User: My target is a ferredoxin, an iron-sulfur electron carrier, from Alteromonadaceae.

Target sequence: MKHKVKIEPAGLEFEAEEFDSILEAAEKAGIDFPYRCRQGVCTACVCINKNGGKVSYGDMPPVITPDEEEKGYTFCCIGHALSDLVLYHPNIEK

Starting minibinder, 88 residues: GKRRYRGMVLVKFPPSPDRPEFAVYARRVRENGEEFYRMKIIIVDENGNVTQKIENRKYKTKEEAKRDIERVAREYGIYEYTMYEREQ

Folding the sequences together gives this model.
């Protein structure tokens, strides 16, 4: 199942299959998506979920603090889209 | 069985001018019918380089893991921190 992912403020859009992480889907679309650890620990891949879209981490939850959960952090390196997403990242460019 | 993460103890810091981004955590895992906590240390420096260290030691209880997490934090010069615990 495919979902649309839109990245603000850059205005990038790509499709994400549910079996790919958001990061993997971005890479397949040729987008230079930020990451460092790829393990859901650091914040380099984090986007803010703006539209209340659904993300699954399956059996591999991120290392996320309560404060980060309240801020709407989405760890894109291990998170899988389960709906259309509108995500905010300050440093992603076209 | 397959890798399963249950229960987590975490010390995590964002990067700052004086230190890299740092996380040390222990998650409960099951291998060959044995359950224990396994500790991992992740350091992301100011240039974005990631160092991962996996401790070989198996911790029988969360409390054993917590004590070692505190010791590791002190070895990295971290004396004030918040420890987060997730039960499952």
């Amino acid at each position: 199942m495919k979902h649309k992912v839109k990245i603000e403020p850059a205005g990038l859009e790509f499709e994400a299959e549910e079996f790919d992480s958001i990061l993997e889907a971005a890479e397949k679309a040729g987008i230079d998506f930020p990451y460092r650890c790829r393990q859901g620990v650091c914040t380099a891949c984090v986007c803010i979920n703006k539209n209340g879209g659904k993300v699954s981490y399956g059996d591999m939850p991120p290392v996320i603090t309560p404060d980060e959960e309240e801020k709407g952090y989405t760890f894109c390196c291990i998170g899988h889209a389960l709906s259309d997403l509108v995500l905010y990242h300050p440093n992603i460019e076209k | 069985g397959k890798r399963r993460y249950r229960g987590m103890v975490l010390v995590k810091f964002p990067p700052s001018p004086d230190r890299p981004e740092f996380a040390v955590y222990a998650r409960r895992v099951r291998e060959n019918g044995e359950e224990f906590y396994r500790m991992k240390i992740i350091i992301v420096d100011e240039n974005g380089n990631v160092t991962q260290k996996i401790e070989n030691r198996k911790y029988k209880t969360k409390e054993e893991a917590k004590r070692d997490i505190e010791r590791v934090a002190r070895e990295y010069g971290i004396y004030e921190y918040t420890m987060y615990e997730r039960e499952q």

What is the site like?

Reply: It is mostly loop. One target stretch includes R36, C37, Q39, V41, C42 and T43. Another runs from G58 through the largely hydrophobic M60 to I64 into a short acidic helix ending at E69. Every structure and binding outcome here is computed, not measured.

User: How does D45W in the binder change affinity for the target?

Reply: D45, on strand 3, has no assignable contacts, because the starting design has no reliable placement. Predicted affinity stays about the same. The mutant is equally hard to place, so the start remains the working design.

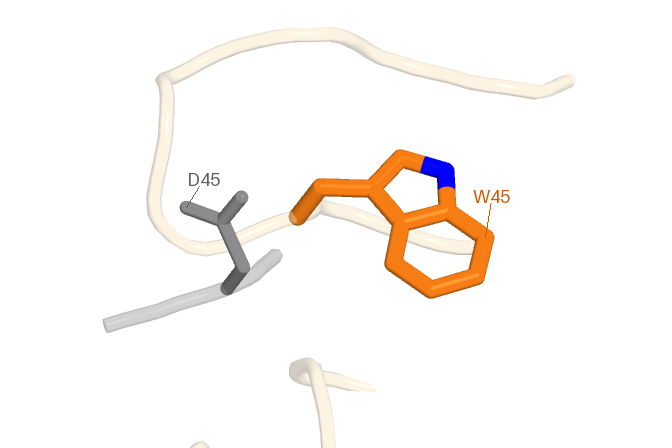
D45W, with no target residue near enough to draw; close-ups show old side chains in gray, new ones in orange and target residues in blue. Dashes in these pictures mark polar contacts in a single prediction; the text follows the consensus of the predictions, so the two can differ.

User: I'm deciding whether to order F13L. Does it bind better or worse?

Reply: F13, on strand 1, likewise has no known partner. Predicted binding is far better, and this becomes the working design. The binder now takes a defined position, yet L13 makes no consistent target contact. The effect may be indirect, perhaps through how the binder's sheet packs.

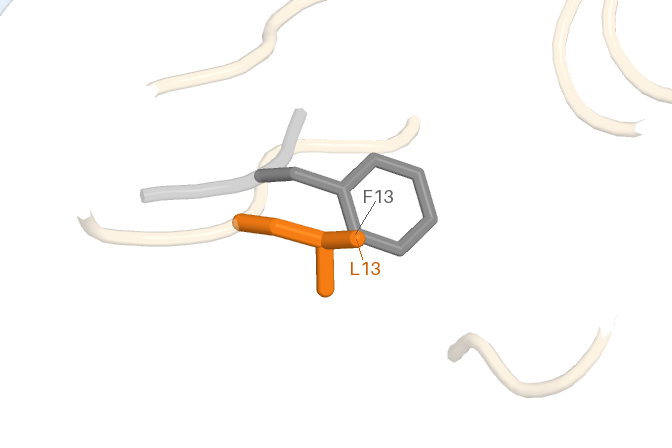
F13L, with no target residue close enough to show.

User: Suppose E21D+R27Q+I42Y were present. Would this be a poorer binder?

Reply: On strand 2, E21 rests against target C42 and hydrogen-bonds to T43's side chain and backbone, while R27 hydrogen-bonds to target P61's backbone. I42, on strand 3, contacts target V41. Yes, far poorer in the prediction, with no dependable placement. Shorter side chains may miss the hydrogen bonds, and tyrosine may crowd the site, but these effects can't be separated.

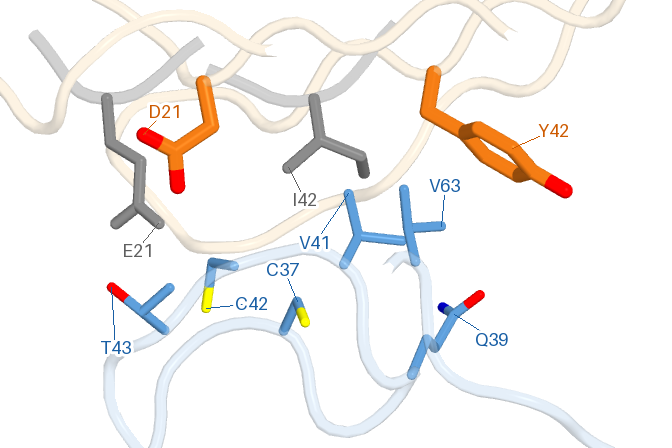
E21D and I42Y with target C37, Q39, V41, C42, T43 and V63.

User: What does L10R+E21A+Q88R do to affinity?

Reply: L10, on strand 1, lies against target V63, E21 holds target C42 and T43, and terminal Q88 grazes target P61. Predicted affinity falls sharply. No clear binding mode survives, plausibly because a charge meets a hydrophobic patch while alanine gives up E21's hydrogen bonds.

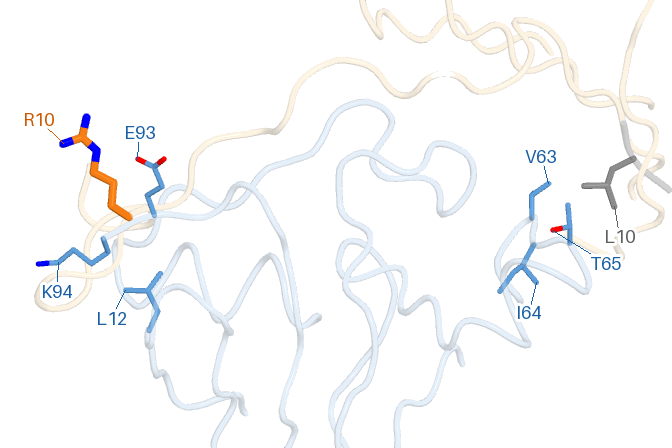
L10R laid onto the earlier pose, with target residues including V63, I64 and T65.

User: Is R27K better or worse than the working design?

Reply: R27 hydrogen-bonds to target P61's backbone. Predicted binding is far worse. K27 finds no lasting partner, although binder R86 gains a hydrogen bond to target I64's backbone. Lysine keeps the charge, so arginine's reach and hydrogen-bond geometry probably matter.

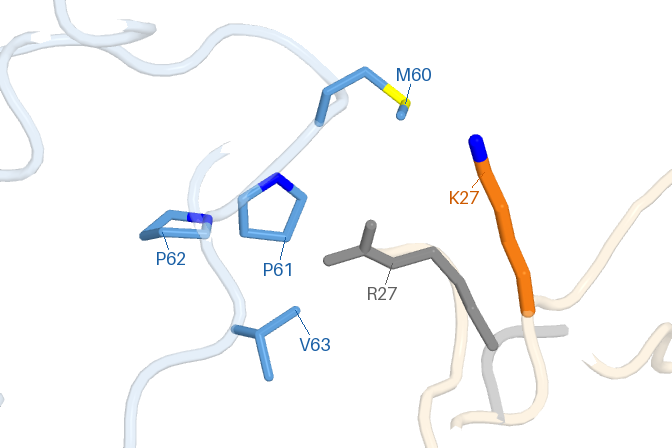
R27K beside target M60, P61, P62 and V63.

User: Would L10W+R27Y+Q88W make a poorer binder?

Reply: L10 meets target V63, while R27 bonds to target P61 and Q88 brushes it. Yes, a much poorer one is predicted. W10 contacts target V63 and I64, and W88 target P61, but Y27 holds nothing. Binder M8 also loses target V63, Y25 loses target V41, and E21 loses its bond to target T43's backbone. Together, the bulky rings may shift the sheet.

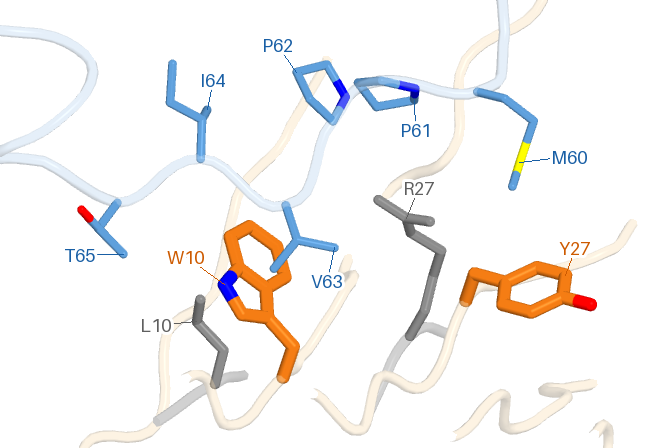
L10W and R27Y with target M60 through T65.

User: How does Y25W affect affinity?

Reply: Y25, on strand 2, sits against target V41 and V63, bridging both stretches. The change is expected to lower affinity. W25 touches the same valines, so the contacts don't explain the drop; the larger ring may fit less well.

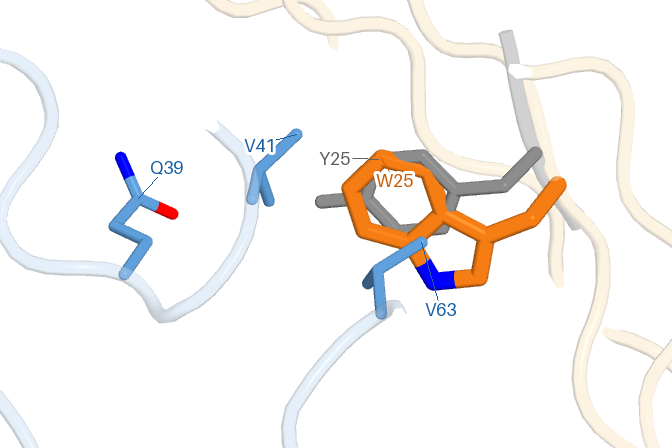
Y25W with target Q39, V41 and V63.

User: If I order K12R, should I expect better or worse binding?

Reply: K12, on strand 1, hydrogen-bonds to the target backbone at V41 and V63, lies against T65 and E68, and forms a salt bridge with E68. Expect far worse binding. The mutant can't be placed reliably, which suggests that lysine's compact amine fits where arginine's broad tip does not.

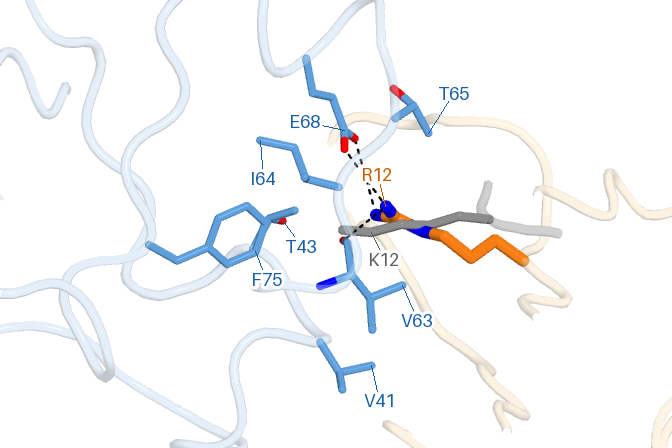
K12R with target residues including V41, V63, T65 and E68.

User: With E21F+R27Y+Q52N, would binding suffer?

Reply: E21 engages target C42 and T43, R27 bonds to target P61, and Q52, on strand 4, hydrogen-bonds to target Q39. Yes, predicted binding suffers badly, leaving no convincing complex. Each change could break hydrogen bonding, so none takes the blame alone.

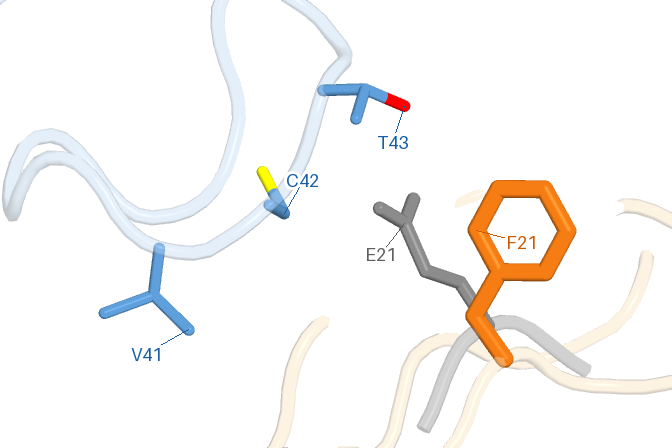
E21F laid onto the earlier pose, with target V41, C42 and T43.

User: How does Y37W+K40R+I42L change affinity?

Reply: All lie on strand 3. Y37 has no regular target contact, K40 hydrogen-bonds to target Q39, and I42 touches target V41. Predicted affinity rises, and these changes join F13L in the working design. L42 reaches target C37 as well as V41, while W37 and R40 make no persistent target contact. Leucine's different branching may suit this hydrophobic spot, but no mutant isolates it.

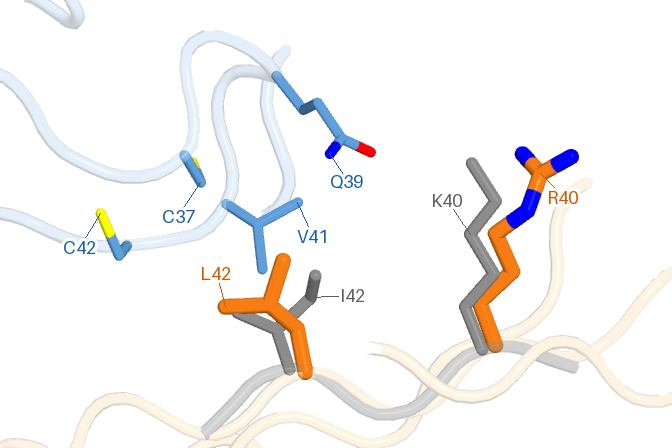
I42L and K40R with target C37, Q39, V41 and C42.

User: Does E21V bind better or worse than this working design?

Reply: E21 rests on target C42 and T43 and hydrogen-bonds to T43. Far worse, by prediction. V21 has no stable contact, binder V44 loses target C42, and R86 no longer lies against target I64. With the earlier mutants, this suggests the position needs both glutamate's length and its carboxylate.

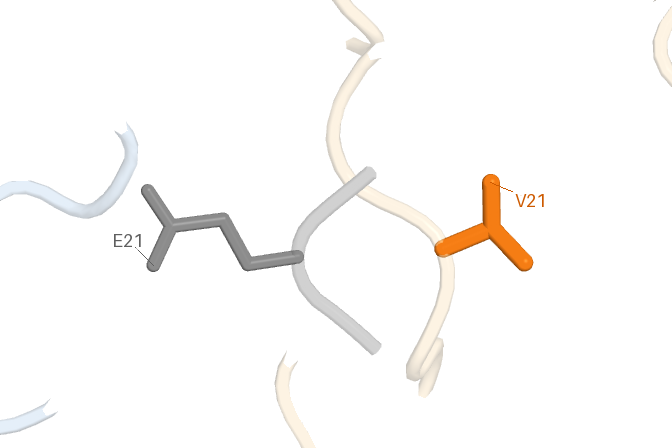
E21V, with the old binder laid onto the new pose and no target residue near enough to draw.

User: Suppose V50W were present. Would binding weaken?

Reply: V50, on strand 4, nestles against target R36 and C37. Yes, modelled binding is weaker. W50 keeps those partners, while binder R4 gains target D59 and R27 gains target M60. The contacts don't account for the loss, and extra ones are evidently no guarantee of improvement.

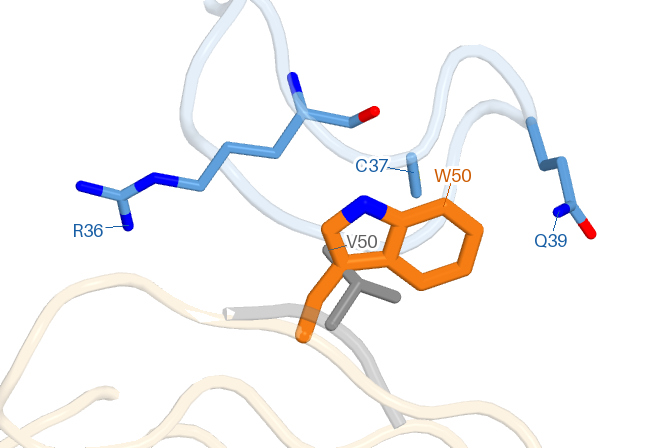
V50W with target R36, C37 and Q39.

User: What happens to affinity with R27H?

Reply: R27 still bonds to target P61's backbone. Predicted affinity drops steeply. H27 keeps no target contact, binder Y5 loses target M60, and R86 comes off target I64. Like lysine, glutamine and tyrosine, histidine probably can't present a donor where arginine does.

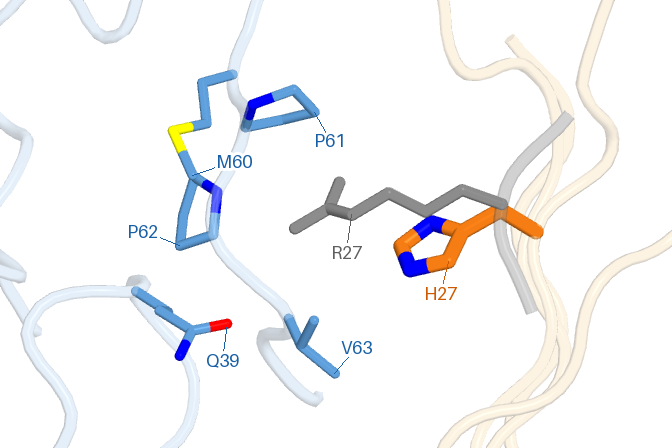
R27H with target Q39 and M60 through V63.

User: I'm considering Y5M+E21F+R86F. Better or worse?

Reply: Loop residue Y5 touches target M60, and E21 holds target C42 and T43. R86, on strand 5, lies along target I64 and forms a salt bridge with E69. Predicted binding is far worse, with no trustworthy placement. Losing E21 could suffice, judging by E21V, though the other changes may contribute.

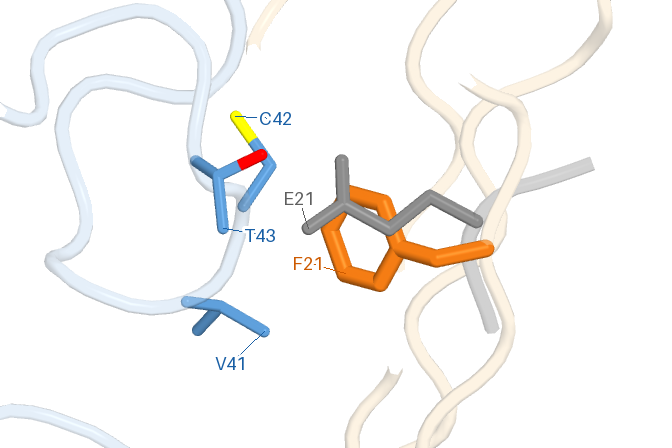
E21F overlaid on the earlier pose, beside target V41, C42 and T43.

User: Would P15Q+Q52F+R86E give a poorer binder?

Reply: Loop residue P15 skims target T43, Q52 bonds to target Q39, and R86 meets target I64 and E69. Yes, a poorer one is predicted. None of the new side chains holds a contact, although binder L42 gains target C42. Repulsion between E86 and target E69 may contribute, as may the lost hydrogen bond.

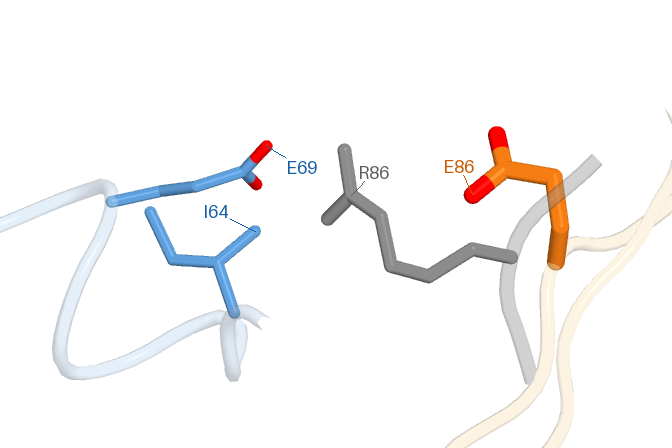
R86E with target I64 and E69.

User: How does R4K+Y84V+Q88M change affinity?

Reply: Loop residue R4 has no consistent partner, Y84 on strand 5 covers target T65 and P66, and Q88 lightly touches target G58 and P61. Computed affinity is much lower, and the placement becomes uncertain. Losing Y84's broad ring is a plausible cause, but it isn't tested alone.

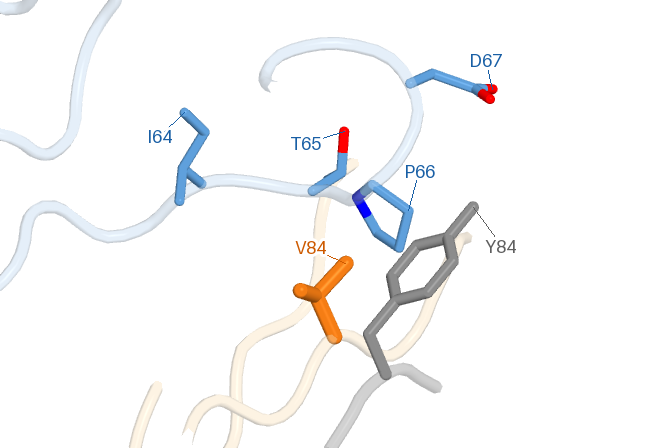
Y84V laid onto the earlier pose, with target I64, T65, P66 and D67.

User: Which design is best overall?

Reply: The one carrying F13L+Y37W+K40R+I42L. It is predicted to bind far better than the start, with a confidently modelled interface.

Its sequence: GKRRYRGMVLVKLPPSPDRPEFAVYARRVRENGEEFWRMRILIVDENGNVTQKIENRKYKTKEEAKRDIERVAREYGIYEYTMYEREQ

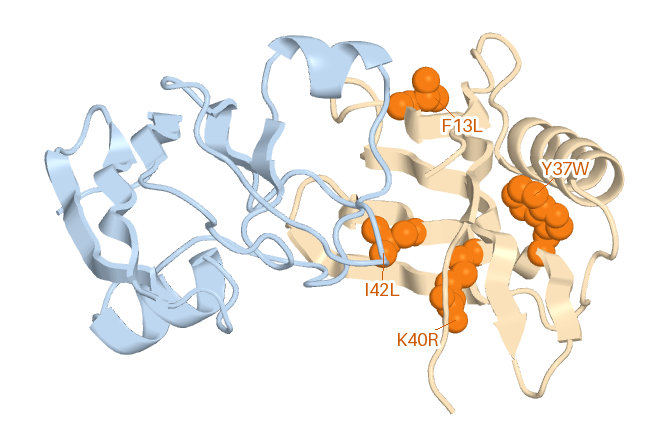
The final complex, with the target pale blue, the binder pale orange and side chains that differ from the start as orange spheres.

User: What does this target want from a binder?

Reply: The predictions favor a sheet whose polar side chains precisely reach the target's loop backbone: lysine at binder position 12 for target V41 and V63, with a salt bridge to E68; glutamate at 21 for target T43; and arginine at 27 for target P61.

Around these, they favor fitted hydrophobic contacts. Binder M8, L10 and Y25 gather around target V63, Y25 and L42 meet target V41, L42 and V50 meet target C37, and V44 meets target C42. At the edges, Y5 covers target M60, Y84 covers target T65 and P66, Q52 bonds to target Q39, and R86 pairs with target E69. Leucine is favored over phenylalanine at binder position 13, apparently for an indirect reason.

The predictions argue against replacing binder K12, E21 or R27, even when the charge is kept, and against enlarging Y25 or V50 to tryptophan.